# Shaping a minibinder against a DUF2093 protein

The target, a DUF2093 domain-containing protein from Hyphomicrobiales: MNRHEDNFNGNKAELVYGDGEYHVVRRGSYVLCTVTGERILLEDLRYWHADRQEPYVDAAAALKRELELMASK

The starting design, a 74-residue minibinder: MKIDDPGENELRITEADIEKVKRFKKGETGKTKSGIEYTVKDVGKDSLMVYFPAKSQAEFQRKAIRFLIENFYQ

A model of the two together, with the target as the first chain:
């Protein structure tokens, strides 16, 4: 799905994450880091977990998420 | 402990457990128990720079996180 004209620069995107790529389901300019809640511009998005469909702002957030899941077991 | 990825396929670890870091030597290549291949690019007192052969950001991330868990959290 292409970005909506009325959500330019201000709307959250909806993505489907795969291994090594993602696909845009609903246009927008950013997603939210699962761990920190920070906005991640799509152009800056490098880290996600495909099975959980979780984006992360950086490597540290991705690691923190894995550690959280380990601790809850 | 802090981590970032300063270069392509490179993991930098700082403020790490000194006893765990000292087990690594600069220039060493090795494999984790799970089979993750790595090359140690640099070693400081409480820091480590590690390279992982990977063809994508996702592969790098998976390898780096597994390496961290096995060597610093298990």
């Amino acid at each position: 799905m292409n970005r909506h004209e009325d959500n330019f620069n201000g709307n959250k995107a909806e993505l489907v994450y795969g291994d090594g790529e993602y696909h845009v389901v609903r246009r927008g300019s950013y997603v939210l880091c699962t761990v920190t809640g920070e906005r991640i511009l799509l152009e800056d998005l490098r880290y996600w977990h495909a099975d959980r469909q979780e984006p992360y702002v950086d490597a540290a957030a991705a690691l923190k998420r894995e550690l959280e899941l380990m601790a809850s077991k | 402990m802090k981590i970032d990825d300063p270069g392509e396929n490179e993991l930098r670890i700082t403020e790490a457990d000194i006893e765990k870091v000292k087990r690594f030597k600069k220039g060493e290549t090795g494999k984790t128990k799970s089979g993750i291949e790595y090359t140690v690019k640099d070693v400081g007192k409480d820091s480590l720079m590690v390279y992982f052969p990977a063809k994508s950001q996702a592969e790098f991330q998976r390898k780096a996180i597994r390496f961290l868990i096995e060597n610093f959290y298990q």

The target site has a largely nonpolar helical face (A59, A60, A62, L63, E66, L67, M70), an acidic loop (D19, G20, E21) leading into Y22, and a loop carrying L45, R46, Y47 and W48. The binder meets it with its first strand, its second helix and nearby loops.

Every structure and outcome here comes from computation, not from measurement at the bench. Each mutant is built on the best design so far, the incumbent, and compared with it. Substitutions always belong to the binder.

## The first strand and the second helix

Problem. Binder I3 rests on target A59, A60 and L63, while binder A58, in the second helix, grazes target D19 and G20. Suppose I3L+A58G is introduced. What happens to binding?

Solution. It is predicted to improve, and the mutant becomes the incumbent. L3 keeps the same partners, and G58 forms a backbone-to-backbone hydrogen bond with target D19. Losing a methyl group may let the chains approach, though neither substitution is tested alone here.

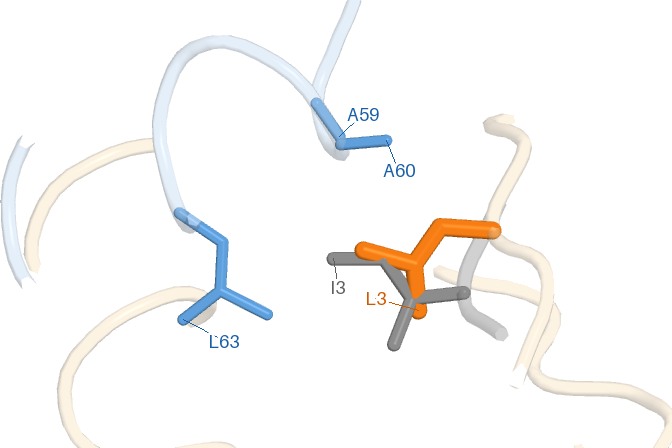
I3L beside target A59, A60 and L63, with the old side chain gray, the new one orange and target residues blue. The close-ups each come from a single predicted structure, whose polar contacts are dashed; the text goes by what most predictions agree on, which may be fewer bonds.

Problem. Binder L3 lies against target A59, A60 and L63. Would L3M be a step backward?

Solution. Yes, predicted binding worsens. M3 touches the same residues and binder I69 gains target L63, so the contacts do not explain the loss. Flexible methionine may cost more to hold in place.

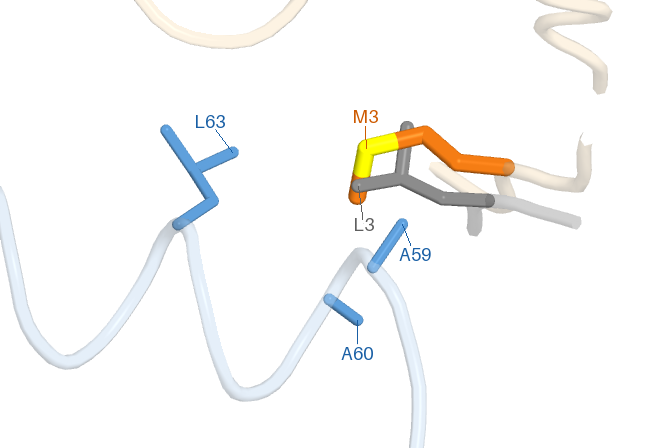
L3M beside target A59, A60 and L63.

Problem. In the helix, binder Q57 leans on target R46 and hydrogen-bonds to its backbone. Binder Q61 touches target Y47 and bonds to the backbone of target W48. Is Q57E+Q61S expected to increase affinity?

Solution. Yes, a large increase is expected, and both substitutions are kept. E57 forms a salt bridge with target R46 and touches target W48, while S61 retains only target Y47. Binder S56 and G58 now bond to the backbone of target G20, although binder L3 loses target L63 and binder R62 loses its salt bridge to target D19. Charge pairing and a smaller residue at 61 may together seat the helix better.

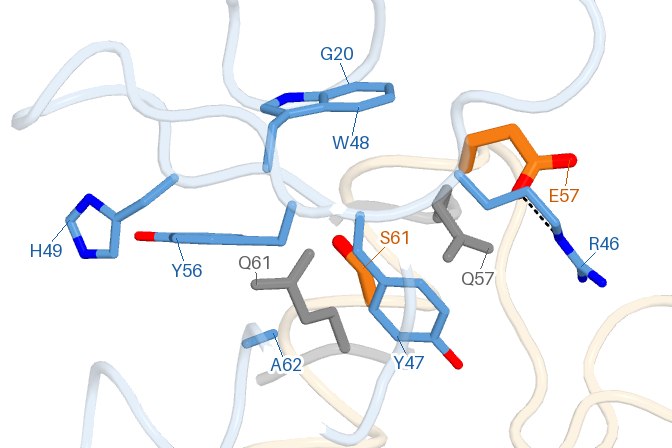
Q57E+Q61S with target residues including G20, R46, Y47 and W48.

## The N-terminal edge

Problem. Binder L3 now contacts target A59 and A60. Could L3I boost binding?

Solution. No, it sharply reduces predicted binding. I3 reaches only target A59, and binder I65 loses target Y47, though binder E57 adds contact with target R46. Isoleucine branches next to the backbone and probably fits these alanines less well than leucine.

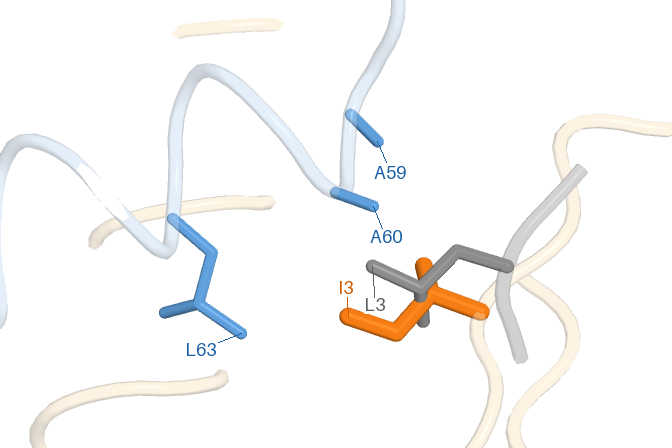
L3I beside target A59, A60 and L63.

Problem. Binder M1, at the chain's tip, only brushes target L63. Is M1E a stronger binder than the incumbent, or a weaker one?

Solution. It is predicted to be far weaker, with no reliable placement on the target. A charge near the nonpolar face may be costly, but so faint an original contact hardly explains the size of the effect.

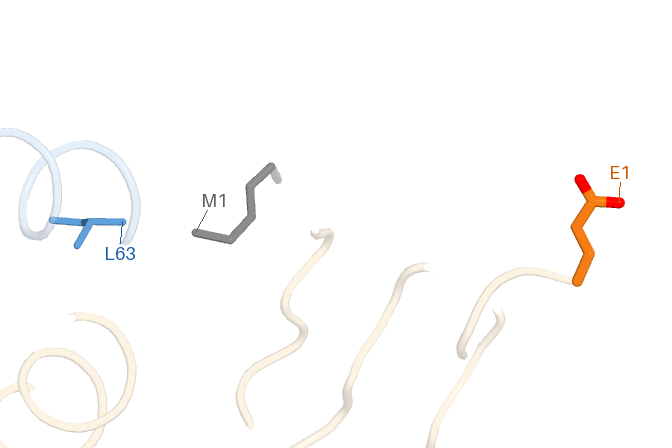
M1E laid onto the incumbent's pose, near target L63.

Problem. Binder D5, in a loop, nestles against target R46 and Y47, making a salt bridge and a hydrogen bond respectively. Suppose D5M is introduced. What happens to binding?

Solution. It is expected to weaken greatly, and the modelled complex becomes uncertain. Methionine cannot reproduce either polar interaction, which is the likely cause.

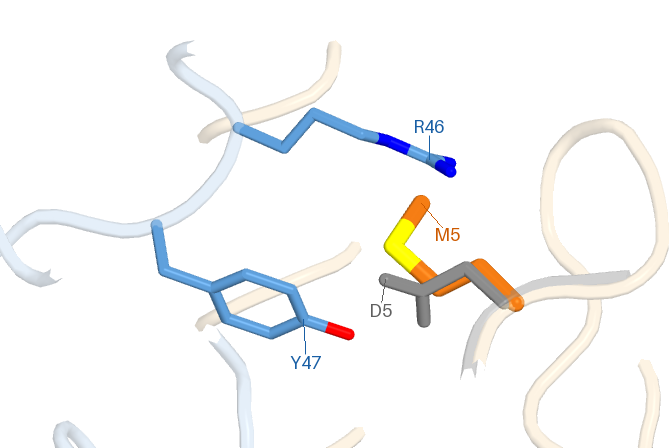
D5M laid onto the incumbent's pose, near target R46 and Y47.

## Along the second helix

Problem. Binder S61 touches target Y47, and binder Y73, in the tail beyond the helix, covers target L63 and L67. Would S61F+Y73W be a step backward?

Solution. Yes, a large one in predicted binding, and no dependable pose emerges. Both side chains grow, so either could crowd the interface.

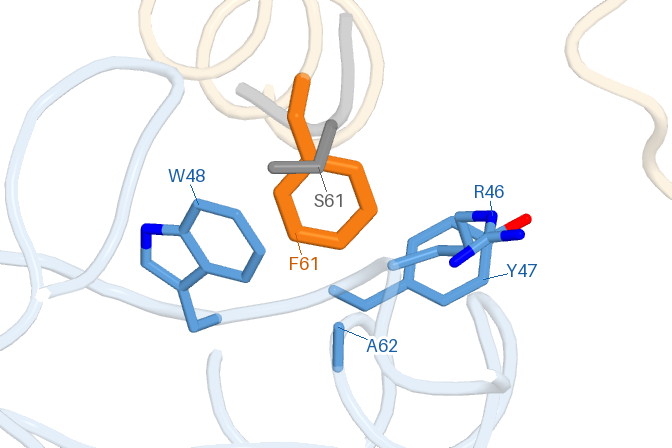
S61F beside target R46, Y47, W48 and A62.

Problem. Late in the helix, binder L68 contacts target L63, and binder I69 contacts target L63, L67 and M70. Is L68A+I69V expected to increase affinity?

Solution. No, a steep decrease is expected, and the binder cannot be placed with confidence. Shortening both side chains probably leaves the nonpolar face poorly covered.

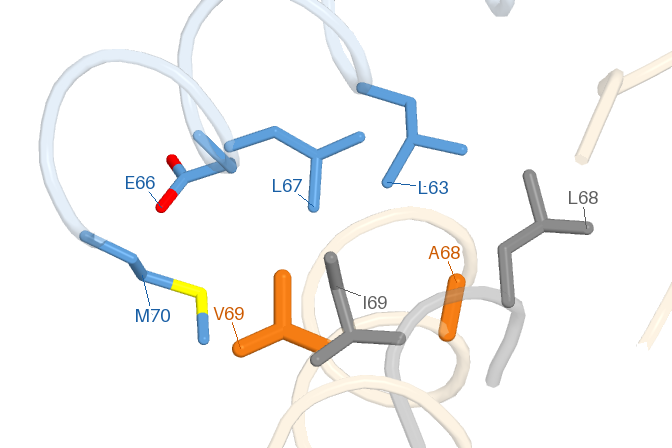
L68A+I69V beside target L63, E66, L67 and M70.

Problem. Binder G58 shares a backbone hydrogen bond with target G20. Could G58N boost binding?

Solution. No, computed binding falls sharply. N58 touches target G20 and W48 and bonds to both backbones, but its neighbors suffer. Binder S56 loses its bond to target G20, while binder E57 and F60 lose target W48 and Y47 respectively. A side chain here seems to disturb the seating of the helix.

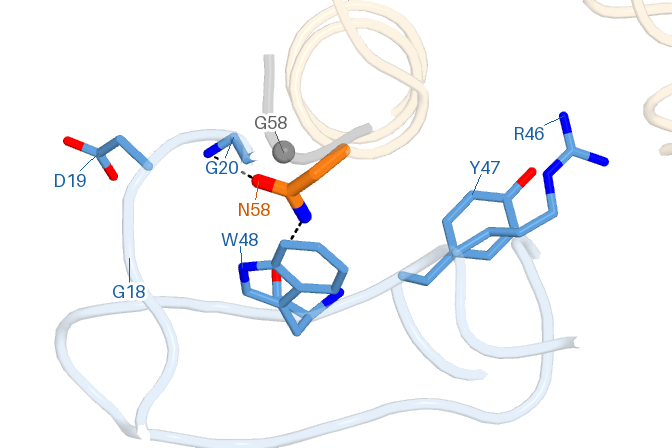
G58N with target residues including D19, G20, Y47 and W48.

Problem. Binder E57 pairs with target R46 and rests on target W48. Is E57R stronger than the incumbent, or weaker?

Solution. It is predicted to be stronger and becomes the incumbent. R57 keeps target W48 and turns to target E21, forming a salt bridge and a hydrogen bond from its own backbone. Binder S56 also reaches that glutamate, and binder S61 bonds to the backbone of target W48. Either charge finds a partner here, but arginine appears to support a better network.

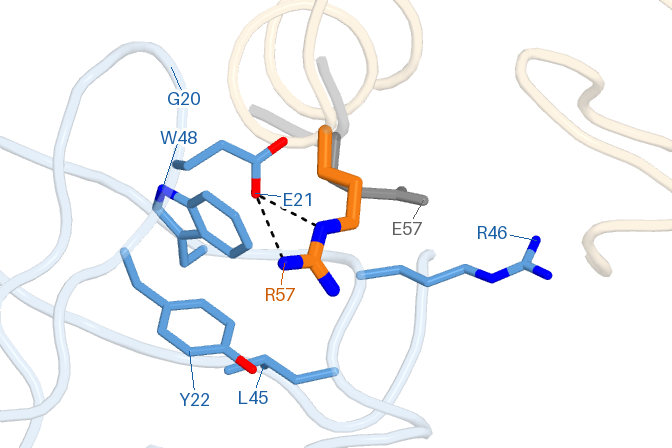
E57R with target residues including E21, R46 and W48.

## The helix and its flanking loops

Problem. Binder G7, in a loop, skims target R46. Binder S61 touches target Y47 and bonds to the backbone of target W48. Suppose G7A+S61N is introduced. What happens to binding?

Solution. It is predicted to weaken greatly. A7 has no lasting contact, and N61 keeps target Y47 without the hydrogen bond. Binder S56 loses its bond to target G20 and its contact with target E21, and binder L3 loses target A60. A restored salt bridge from binder R62 to target D19 does not compensate. Asparagine may fit poorly, or alanine may distort the loop.

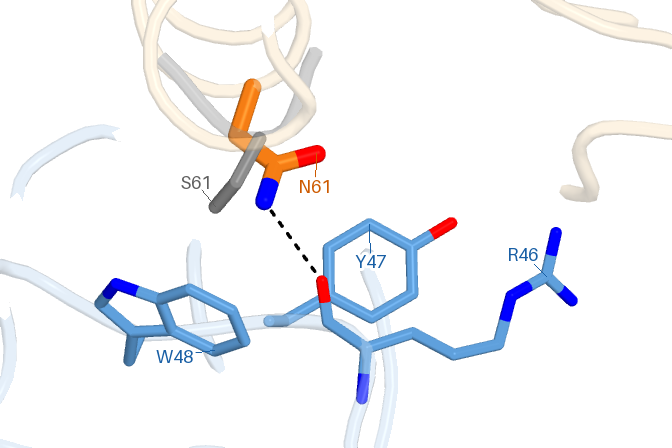
S61N beside target R46, Y47 and W48.

Problem. Binder L68 and I69 together cover target L63, L67 and M70. Would L68M+I69T be a step backward?

Solution. Yes, modelled binding is far worse. M68 touches target A59 and L63, but T69 meets only target E66. Binder L3 loses its contacts, and binder D5 its bond to target Y47. Small, polar threonine plausibly suits this oily patch badly, though methionine may share the blame.

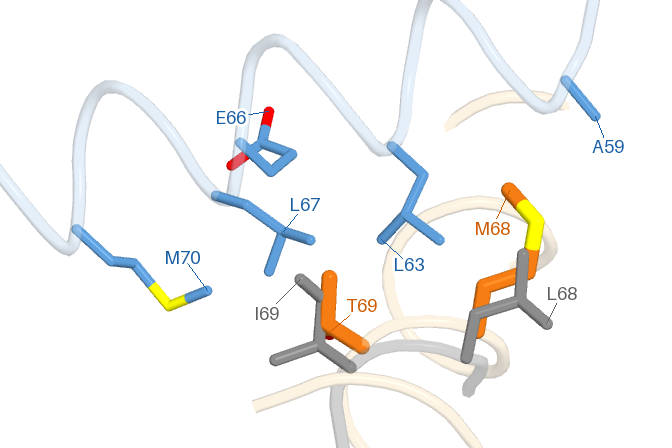
L68M+I69T beside target A59, L63, E66, L67 and M70.

Problem. Binder D5 touches target R46 and hydrogen-bonds to target Y47, while binder G58 bonds to target G20. Is D5L+G58S expected to increase affinity?

Solution. No, a large decrease is expected, with no trustworthy pose. Leucine's side chain cannot hydrogen-bond, and serine adds bulk where the backbones meet. Either could be responsible.

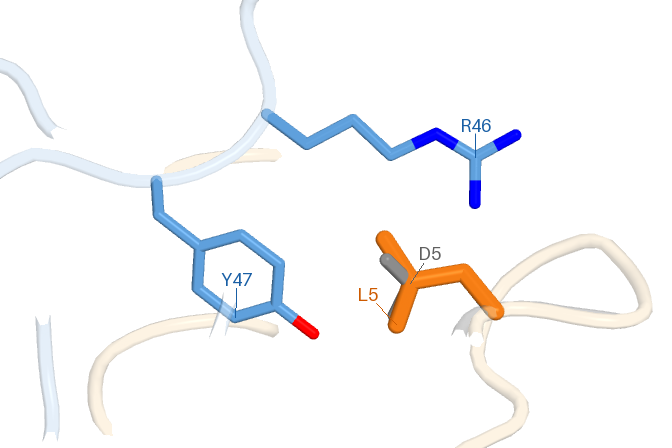
D5L laid onto the incumbent's pose, near target R46 and Y47.

Problem. Binder R57 engages target E21 and W48, while binder I65, mid-helix, spans target Y47, A59, A62, L63 and E66. Could R57Q+I65L boost binding?

Solution. No, it reduces predicted binding. Q57 touches target R46 and W48, L65 keeps only target A62 and L63, and binder S61 loses its hydrogen bond. The missing salt bridge and narrower nonpolar contact may both contribute.

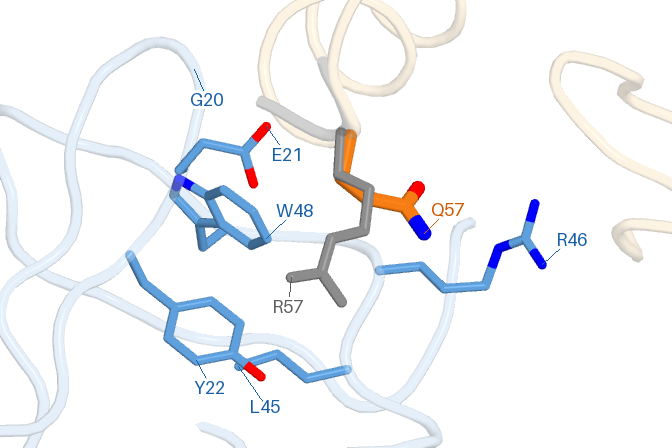
R57Q with target residues including E21, R46 and W48.

Problem. Binder G58 bonds to target G20, and binder S61 sits against target Y47 and the backbone of target W48. Is G58Y+S61Y stronger than the incumbent, or weaker?

Solution. It is computed to be far weaker, and its position on the target is unresolved. The two rings probably lack room where the chains run so close.

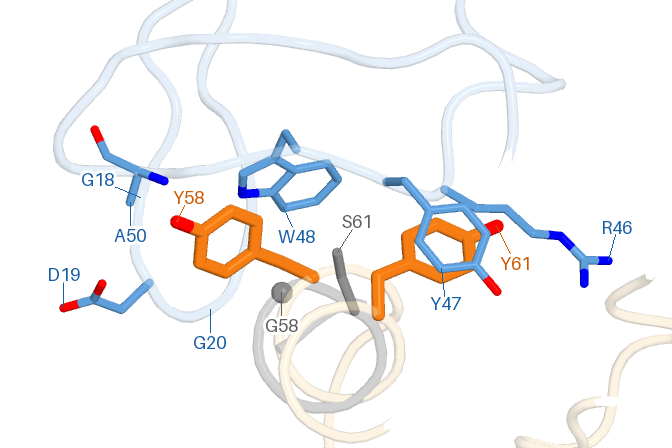
G58Y+S61Y laid onto the incumbent's pose, with target residues including G20, Y47 and W48.

Problem. Binder D5 meets target R46 and Y47, and binder Y73 lies on target L63 and L67. Suppose D5E+Y73D is introduced. What happens to binding?

Solution. It is expected to drop steeply, with no convincing bound arrangement. Glutamate may overshoot aspartate's hydrogen bond, while D73 puts a charge beside leucines. The two effects cannot be separated.

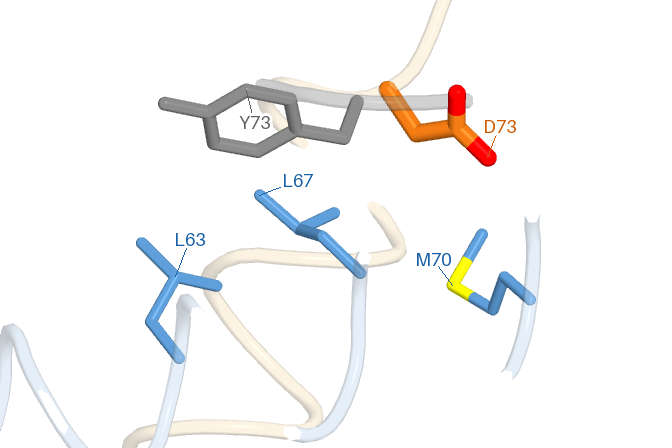
Y73D laid onto the incumbent's pose, near target L63, L67 and M70.

Problem. Binder G58 bonds to target G20, and binder I65 bridges target Y47 and the helical face. Would G58Y+I65M be a step backward?

Solution. Yes, predicted binding is much worse. Y58 touches target D19, W48, H49 and A50, but both it and binder S56 lose target G20. M65 keeps the helical face and loses target Y47. The ring probably displaces the backbone bonds, though methionine may also matter.

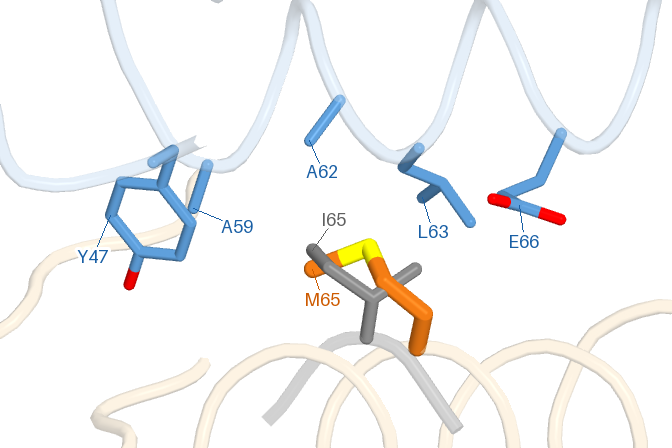
I65M beside target Y47, A59, A62, L63 and E66.

## The whole interface

The best design carries I3L+Q57R+A58G+Q61S and is predicted to bind far better than the start, with a confidently modelled interface: MKLDDPGENELRITEADIEKVKRFKKGETGKTKSGIEYTVKDVGKDSLMVYFPAKSRGEFSRKAIRFLIENFYQ

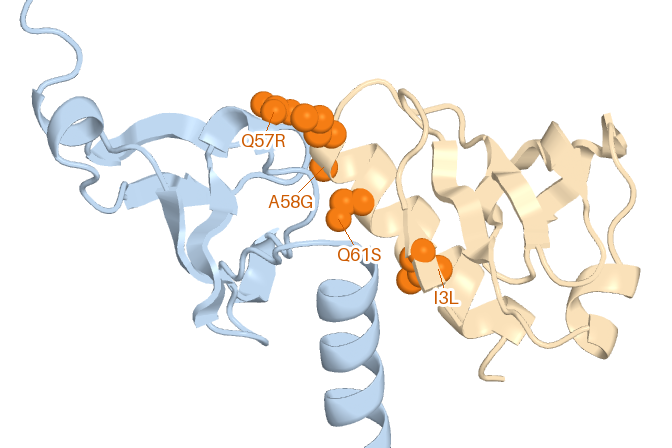
The final complex, with the target pale blue, the binder pale orange and side chains that differ from the start as orange spheres.

Against the target's loops, the predictions favor a close backbone approach. That means glycine at binder position 58, a small hydrogen-bonding serine at 61, and arginine at 57 to pair with target E21. Binder S56, E59 and R62 add bonds to the acidic loop's backbone, and aspartate at binder position 5 bonds to target Y47.

Against the helical face, they favor well-fitted hydrophobic side chains: binder L3, I65, L68, I69 and Y73.

They disfavor added bulk at binder positions 58 and 61, isoleucine or methionine at 3, glutamate at 1, nonpolar residues at 5, and smaller or more polar residues over target L63, L67 and M70. The preferences at binder positions 61, 65, 68, 69 and 73 rest on paired substitutions and are less certain.